Engineer: The target is the phage transcriptional regulator AlpA from Bifidobacterium, possibly one domain of it.

Target sequence: MSMPTVTPSSDLDAIAAQLDPLNSPQQVFNTTGIPTSTLAFWRSEGRGIPFVKMGRVVRYKKSDVLDFISRNTYTSTAEAKEGNQ

Starting nanobody: QVQLVESGGGLVQAGGSLRLSCAASGNISGNPTVGWYRQTPGSQRELVATIKSEWGGSAGNTNYVDSVKGRFTISGDNAKNTVYLQMSSLKPEDTAVYYCNLVQIVFRQLILESYWGQGTQVTVSS

Co-folded model of the target and the binder:
């Protein structure tokens, strides 16, 4: 059992409030801190946050951004450091 | 570690105003999202307002739940690591415990950190 942390849904509410239904790479950077160059590199490798192309522009669905955060971040430094202790 | 201390709650008559403060200390990243939430007994905690702030410079985007738009204003003072909720035109239904939340993602370490204050009571009498 992991150590108690703030529930993921509470953590995501404030972040979700800052996102639009469809978000530019800059909006994702502003919300997550993931550099737009990293987002682009992940897209070229077929990984990272799912995206849609609308002509020449790239957009990220709010749900996909939130899903990525919940699946790819640890909820505490102790969890990240501990590994499987 | 980040510590959050709320203040500014109290008893106020309907139509009145209060300003809540959330003072943050400790190791704050350059890209936090701060939110005010409120909770009445028997209910889930409800998001009220958020501000995305880049500590050290820029005011960020603000968002509000519909029931407080035009009455509440969230703002920040980066020099003091403090976020404010200016509440105006208060109604009895605004009565709740108000909590400050700070969420930050430390991208390089892929750590989501979330911190809560202890809450401050706001009571709006008719």
């Amino acid at each position: 059992m992991s150590m108690p942390t703030v529930t993921p849904s509470s953590d995501l509410d404030a972040i979700a409030a800052q996102l639009d239904p469809l978000n530019s790479p800059q909006q994702v950077f502003n919300t997550t801190g993931i550099p737009t160059s990293t987002l682009a590199f992940w897209r070229s490798e077929g990984r990272g946050i799912p995206f849609v192309k609308m002509g020449r522009v790239v957009r990220y669905k709010k749900s996909d951004v939130l899903d990525f955060i919940s699946r790819n971040t640890y909820t505490s430094t102790a969890e990240a450091k501990e590994g499987n202790q | 570690q980040v510590q959050l201390v709320e203040s500014g709650g109290g008893l106020v008559q309907a139509g009145g105003s209060l300003r809540l403060s959330c003072a943050a200390s400790g190791n704050i990243s350059g890209n936090p999202t701060v939110g005010w939430y409120r909770q009445t007994p028997g209910s889930q905690r409800e998001l009220v307002a958020t501000i995305k702030s880049e500590w050290g410079g820029s005011a960020g985007n603000t968002n509000y739940v519909d029931s407080v738009k035009g009455r509440f204003t969230i703002s920040g003072d980066n020099a003091k690591n403090t976020v404010y909720l200016q509440m105006s035109s208060l109604k009895p239904e605004d009565t709740a415990v108000y909590y400050c939340n700070l969420v930050q993602i430390v991208f390089r370490q892929l750590i989501l950190e979330s911190y809560w204050g202890q809450g401050t009571q706001v009571t709006v009498s008719s």

Numbering runs sequentially along each chain. All structures and binding effects here are computed, inferred from how a model judges each predicted interface; none is measured.

First mutant, made on the starting design: is N31M/K52D/L110F predicted to strengthen or weaken the complex?

Analyst: It is predicted to weaken it. In the starting design, Asn31 (CDR1) and Lys52 (CDR2) hydrogen-bond to backbone in the target's Asn30-Thr31 stretch, while Leu110 (CDR3) lies against the target's Thr73. No reliable pose emerges for the mutant, so its new contacts are unknown. One likely factor is that Met31 cannot replace asparagine's hydrogen bond, but the three mutations aren't separated. The starting design remains the best so far.

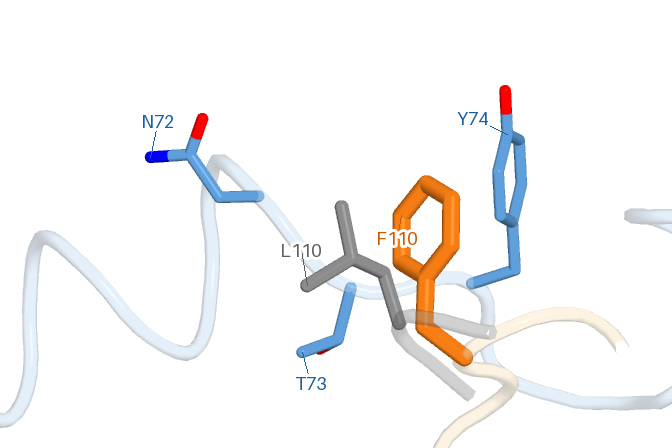
L110F laid onto the earlier design's pose, near the target's Asn72, Thr73 and Tyr74 (old side chain gray, new one orange, target residues blue). Each close-up shows one of several predicted models, with close polar atoms joined by dashes; the discussion ignores those that don't recur across predictions.

Engineer: Does F107Y/I111L/L112I, all in CDR3, undermine what the best design so far does well?

Analyst: Yes, the prediction is that it undermines it. Phe107 sits among the target's Gly33, Ile34, Pro35 and Trp42; Ile111 touches Ser76 and Ala80; Leu112 contacts Asp11 and pairs backbone to backbone with Tyr74. The mutant's placement is too uncertain to read. Tyrosine's added hydroxyl may suit Phe107's largely greasy surroundings poorly, though any of the three could be responsible. None is kept.

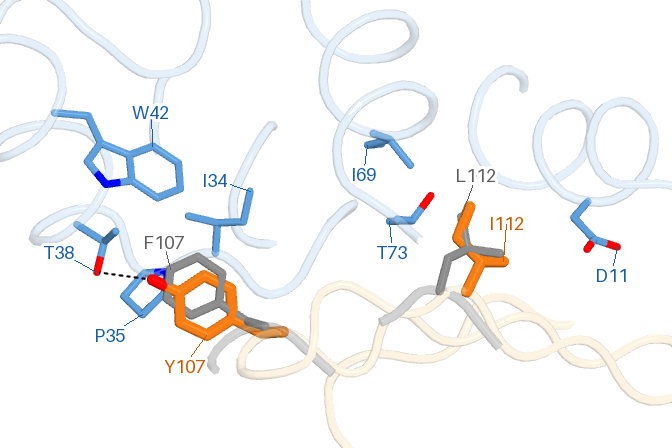
L112I and F107Y, with the target's Asp11, Ile34, Pro35, Thr38, Trp42, Ile69 and Thr73.

Engineer: Is T33I/L110M/S114N favourable or unfavourable for binding?

Analyst: Favourable, by prediction. In CDR1, Thr33 meets only the target's Ala14, whereas Ile33 also reaches Ile15 and Gln18. In CDR3, Met110 extends contact from Thr73 to Phe68 and Asn72, and keeps its backbone pairing with Tyr74. Asn114 keeps the hydrogen bond to Asp11 and adds backbone pairing with the strand residues Ser76 and Ala78. The larger greasy side chains at 33 and 110 probably help, but the credit is shared. All three mutations carry forward.

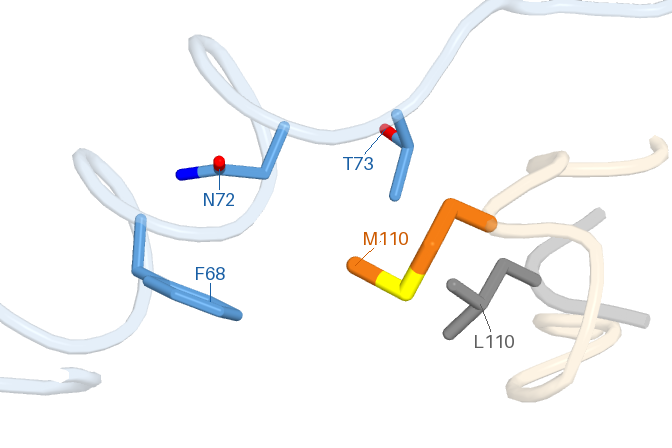
L110M beside the target's Phe68, Asn72 and Thr73.

Engineer: Can K52S/L112I/Y115D be regarded as beneficial for engaging the target?

Analyst: No, it is predicted to be strongly detrimental. Lys52 lies along the target's Gln18, Asn30 and Thr31; Leu112 pairs through its backbone with Tyr74 and Ser76; Tyr115, late in CDR3, rests on Ala78. The mutant has no trustworthy pose. Y115D swaps an aromatic ring for a charge beside a small apolar residue, a plausible part of the loss, but the mutations came together. The best design so far is unchanged.

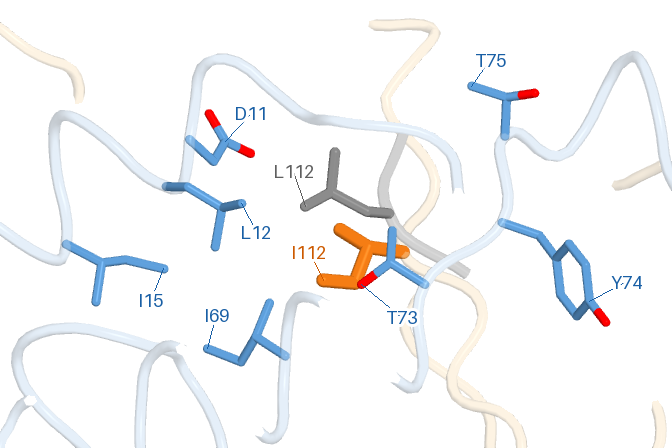
L112I, with the target's Asp11, Leu12, Ile15, Ile69, Thr73, Tyr74 and Thr75.

Engineer: Weaker or stronger: the binder with V103Y/F107N/I111M?

Analyst: Much weaker, in the model's view. Val103 contacts the target's Ile15, Phe107 fills a site formed by Ile34, Pro35, Thr38 and Trp42, and Ile111 only grazes the strand. The mutant's contacts can't be resolved. Asparagine is small and polar where phenylalanine was large and aromatic, which may account for some of the damage. Nothing carries forward.

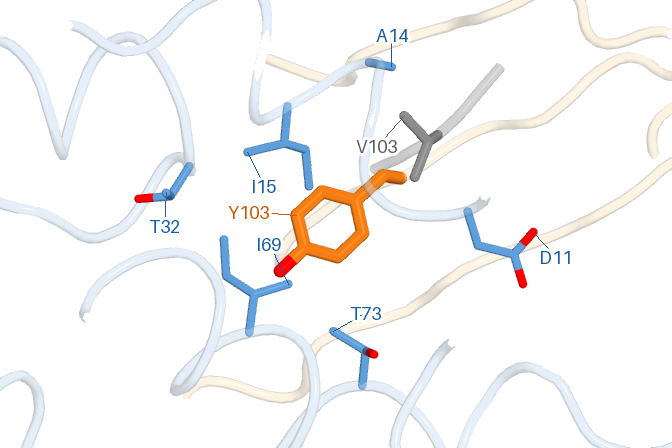
V103Y, with the target's Asp11, Ala14, Ile15, Thr32, Ile69 and Thr73.

Engineer: Is binding gained or reduced with K52R alone?

Analyst: Gained, according to the prediction, and this mutation earns the credit by itself. Arg52 still lies against the target's Asn30 and Thr31, although lysine's contact with Gln18 and its hydrogen bond to the Asn30 backbone disappear. Nearby, Asn31 gains a hydrogen bond to the backbone of Phe29. The positive charge is retained, but these mixed contacts don't fully explain the improvement. K52R joins the best design so far.

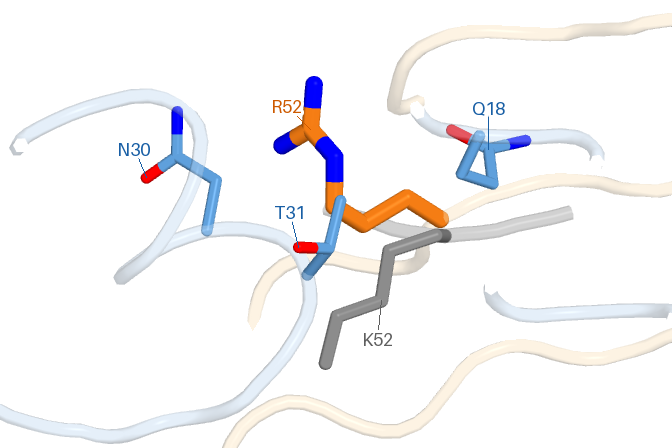
K52R near the target's Gln18, Asn30 and Thr31.

Engineer: Does I51Q/F107W/I111V strengthen or weaken the complex?

Analyst: It weakens it, by prediction. Trp107 keeps the target's Ile34, Pro35 and Thr38 and adds Gly33, but loses Trp42. Gln51 and Val111 make only slight contact, much like the isoleucines they replace. Tryptophan's extra bulk may fit this site less well than phenylalanine, though the other two mutations cloud the verdict. The best design so far keeps Phe107.

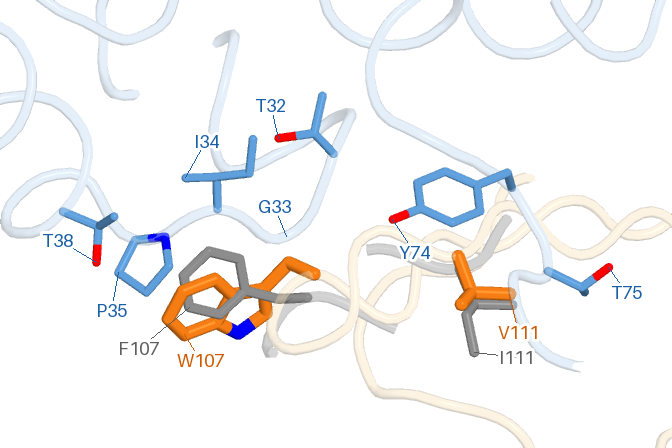
F107W and I111V, with the target's Thr32, Gly33, Ile34, Pro35, Thr38, Tyr74 and Thr75.

Engineer: Does I105L, on its own, undermine what the best design so far does well?

Analyst: No, it is predicted to keep pace. Ile105, in CDR3, touches the target's Thr32 and Ile69. Leu105 holds Thr32 but exchanges Ile69 for Ile34 and Thr73. Both side chains are greasy and similar in size, which fits an even result. The mutation isn't adopted here.

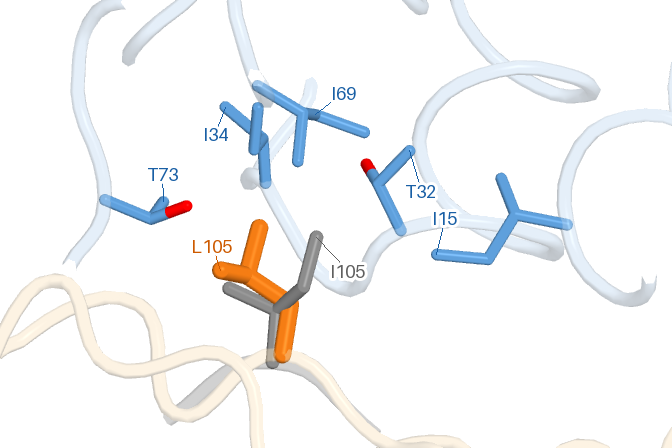
I105L among the target's Ile15, Thr32, Ile34, Ile69 and Thr73.

Engineer: Is I33D/T50E/I111L favourable or unfavourable?

Analyst: Very unfavourable, by prediction. Ile33 covers the target's Ala14, Ile15, Gln18 and Thr31; Thr50, in CDR2, touches Ala14 and hydrogen-bonds to Gln18. No clear pose is available for the replacements. Placing two acidic side chains against this partly greasy helix is a likely problem, but their shares can't be told apart. The best design so far stands.

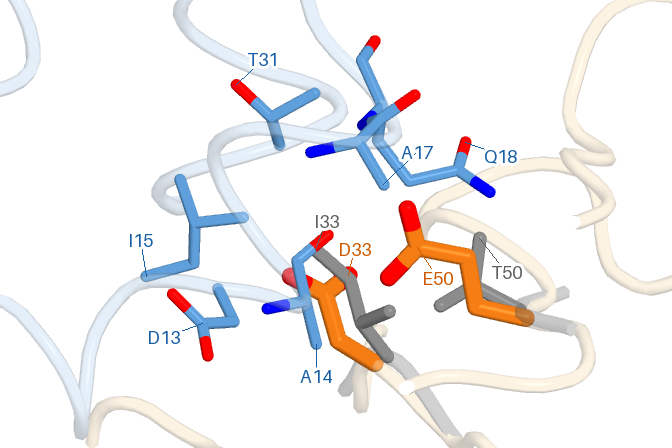
I33D and T50E laid onto the earlier design's pose, near the target's Asp13, Ala14, Ile15, Ala17, Gln18 and Thr31.

Engineer: Can T50S/I111Q/N114T be regarded as beneficial?

Analyst: No, the prediction is strongly detrimental. Ser50 keeps the hydrogen bond to the target's Gln18 but loses Ala14, perhaps because serine lacks threonine's methyl group. Gln111 still only grazes the strand, and Thr114 retains its hydrogen bond to Asp11. Elsewhere, Phe107 loses Thr38 and Met110 loses Thr73. The mutations aren't separated, and none is retained.

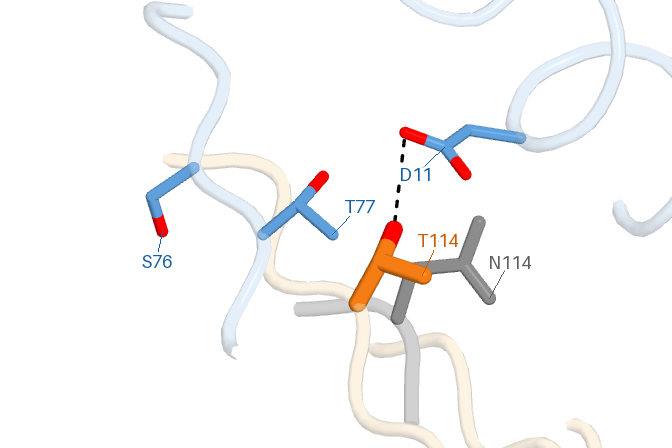
N114T, with the target's Asp11, Ser76 and Thr77.

Engineer: Weaker or stronger: the binder with N31I/T50V/R52I?

Analyst: Far weaker, as predicted. Asn31 hydrogen-bonds to the backbone of the target's Phe29, Thr50 to Gln18, and Arg52 lies on Asn30 and Thr31. The mutant's pose is unclear, but three polar or charged side chains become purely greasy, so lost hydrogen bonding is a reasonable suspect. The best design so far keeps all three originals.

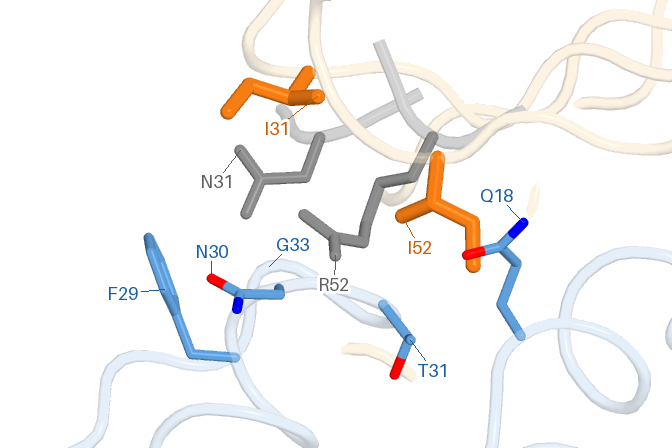
N31I and R52I laid onto the earlier design's pose, with the target's Gln18, Phe29, Asn30, Thr31 and Gly33.

Engineer: Is binding gained or reduced with E54M?

Analyst: Neither; it is predicted to be about unchanged. Position 54, in CDR2, has no steady contact with the target before or after, which fits the result. Small shifts appear nearby: Asn31 gains a hydrogen bond to the Asn30 backbone, while Arg52 loses Thr31. Glu54 stays.

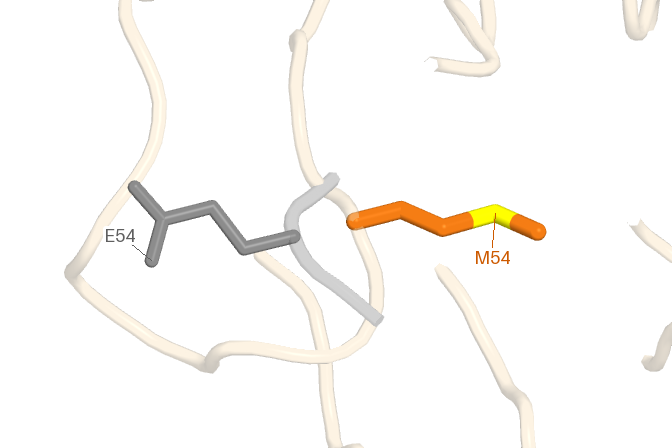
E54M, with the old binder laid onto the new pose and no target residue close enough to be drawn.

Engineer: Does R52N/F107I/E113H strengthen or weaken the complex?

Analyst: It weakens it greatly, by prediction, and the whole pose shifts. Ile107 keeps the target's Thr38 and Trp42, even gaining a hydrogen bond from its own backbone to Trp42, but loses Ile34 and Pro35. Asn52 only brushes Phe29 and Gly33. Losing the aromatic ring at 107 may matter, though the mutations can't be disentangled. All three are dropped.

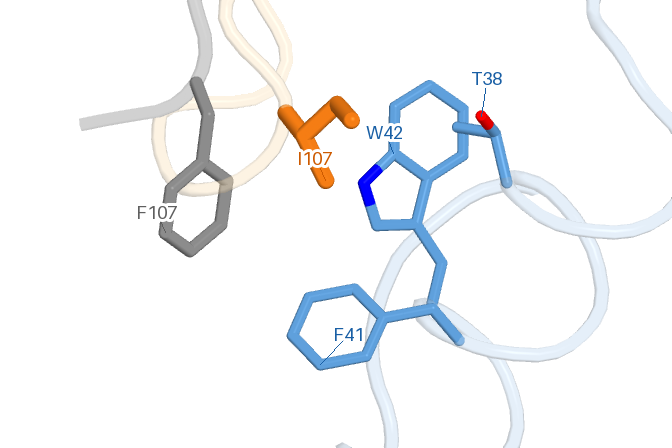
F107I, with the old binder laid onto the new pose, beside the target's Thr38, Phe41 and Trp42.

Engineer: Does T50E/L112F/E113D undermine the best design so far?

Analyst: Yes, severely, in the prediction. Thr50 serves the target's Ala14 and Gln18, Leu112 pairs through its backbone with Tyr74 and Ser76, and Glu113 barely meets Ser76. No firm pose replaces these contacts. Glutamate is larger than threonine and charged, a possible cause at 50, but the blame remains shared. No mutation is carried over.

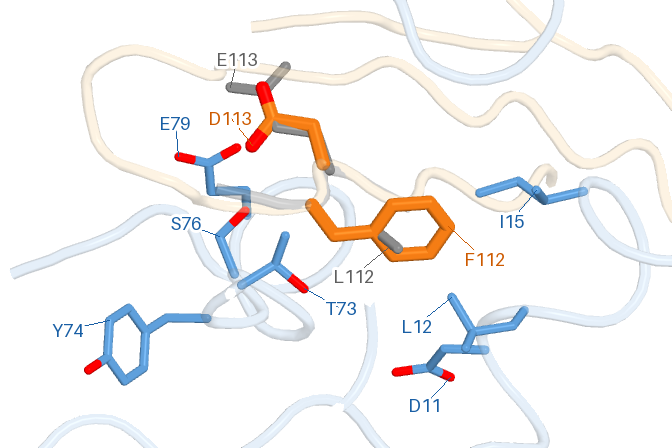
L112F and E113D laid onto the earlier design's pose, with the target's Asp11, Leu12, Ile15, Thr73, Tyr74, Ser76 and Glu79.

Engineer: Is T50K, by itself, favourable or unfavourable?

Analyst: Very unfavourable, by prediction, and here the loss belongs to position 50 alone. Threonine's contact with the target's Ala14 and hydrogen bond to Gln18 give way to no dependable pose. Lysine's length and charge probably don't suit this close contact with the helix. Thr50 remains.

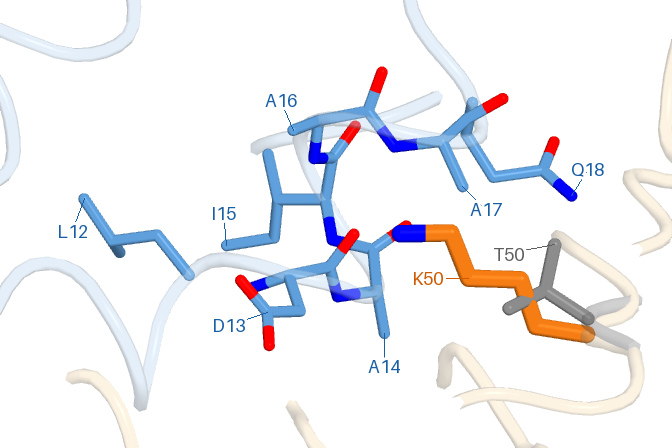
T50K laid onto the earlier design's pose, near the target's Leu12, Asp13, Ala14, Ile15, Ala16, Ala17 and Gln18.

Engineer: Can Q104R/I105L/I111R, all in CDR3, be regarded as beneficial?

Analyst: Yes, it is predicted to be beneficial. Leu105 again meets the target's Thr32, Ile34 and Thr73. Arg104 has no steady target contact, and Arg111 only grazes Thr73, Tyr74 and Ser76. Asn31 now hydrogen-bonds to the backbones of both Phe29 and Asn30. Since I105L alone was neutral, the arginines or the combination may matter, but the contacts don't settle it. All three enter the best design so far.

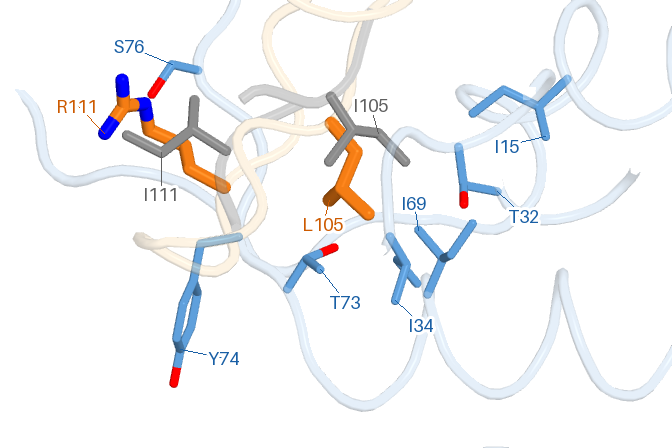
I105L and I111R, with the target's Ile15, Thr32, Ile34, Ile69, Thr73, Tyr74 and Ser76.

Engineer: Weaker or stronger: the binder with S29R/N31I/L105I?

Analyst: Weaker, by prediction. Ile31 still touches the target's Phe29 and Asn30, but it cannot make asparagine's hydrogen bonds to their backbones, a likely contributor. Ile105 returns to Ile15, Thr32 and Ile69, giving up Ile34 and Thr73. Arg29, in CDR1, finds no steady contact. The effects remain combined, and none of these mutations is kept.

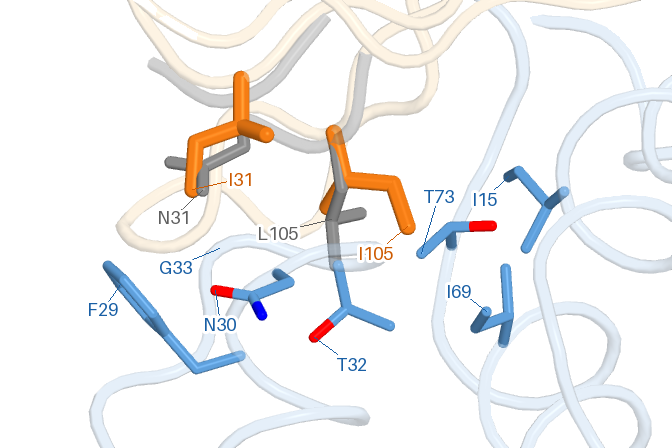
N31I and L105I, with the target's Ile15, Phe29, Asn30, Thr32, Gly33, Ile69 and Thr73.

Engineer: Is binding gained or reduced with L105P alone?

Analyst: Sharply reduced, by prediction. Pro105 keeps the target's Thr32 but loses Ile34 and Thr73. Asn31 also loses both backbone hydrogen bonds and its contact with Gly33. New contacts from Tyr37 to Ser10 and Phe107 to Gly33 don't compensate. Proline's smaller, rigid side chain probably suits this position poorly. Leu105 stays.

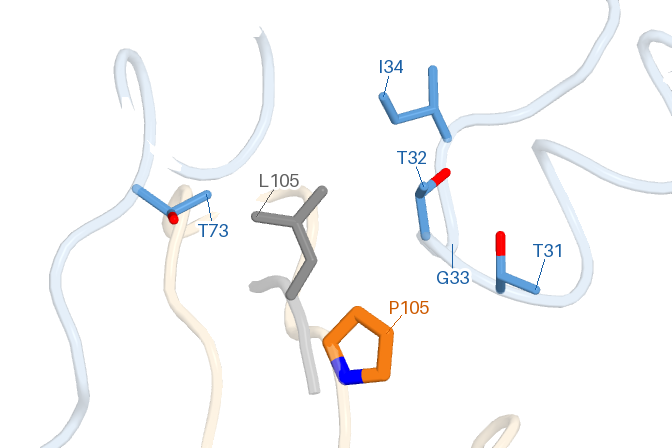
L105P, with the target's Thr31, Thr32, Gly33, Ile34 and Thr73.

Engineer: Does S53Y/G57E/E113D strengthen or weaken the complex?

Analyst: It is predicted to do neither. Positions 53 and 57, in CDR2, have no steady target contact with either residue, and Asp113 grazes the target's Ser76 just as Glu113 does. Changes at such peripheral positions plausibly matter little. The best design so far is unchanged.

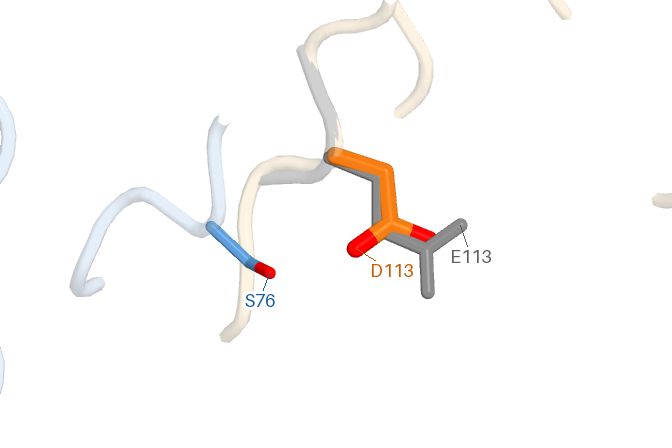
E113D beside the target's Ser76.

Engineer: Which design finishes best?

Analyst: The one carrying T33I, K52R, Q104R, I105L, L110M, I111R and S114N. It is predicted to bind far better than the starting design, with moderate confidence in its interface.

Final nanobody: QVQLVESGGGLVQAGGSLRLSCAASGNISGNPIVGWYRQTPGSQRELVATIRSEWGGSAGNTNYVDSVKGRFTISGDNAKNTVYLQMSSLKPEDTAVYYCNLVRLVFRQMRLENYWGQGTQVTVSS

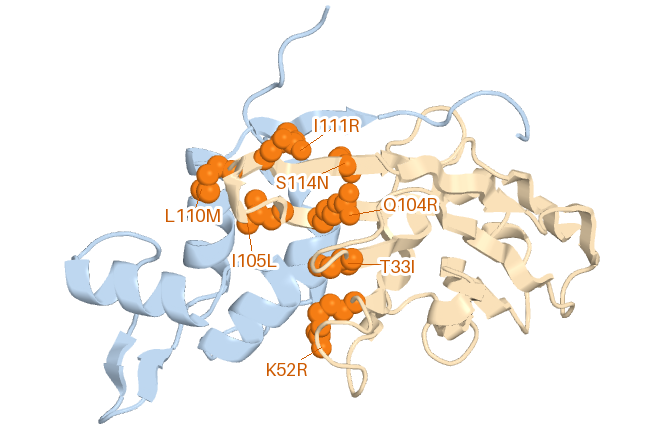
The whole final complex, with the target pale blue, the binder pale orange and the side chains that differ from the start shown as orange spheres.

Engineer: What does this target want from a binder?

Analyst: For the target's first helix, the predictions favour threonine at 50, small enough to touch Ala14 and able to hydrogen-bond to Gln18. Lysine fails there alone; serine, valine and glutamate fail in combinations. A greasy Ile33 beside it looks helpful, though it arrived with other mutations.

Around Phe29 to Thr31, they favour Asn31 for its hydrogen bonds to backbone and arginine at 52, which beats lysine directly. Mutants that remove either side chain's polar character all do worse, always in company.

In CDR3, Phe107 is best left alone: tyrosine, tryptophan, asparagine and isoleucine all appear in weaker mutants. Position 105 accepts isoleucine or leucine but not proline. Met110 suits the greasy patch near Phe68, while Leu112 and Asn114 pair with the strand through their backbones; replacements at 112 and 114 appear only in losing combinations.

Avoid acidic residues against the first helix and proline at 105. Positions 53, 54 and 57 offer little to gain in the changes tried. The arginines at 104 and 111 come with a predicted improvement, but their separate value is unresolved.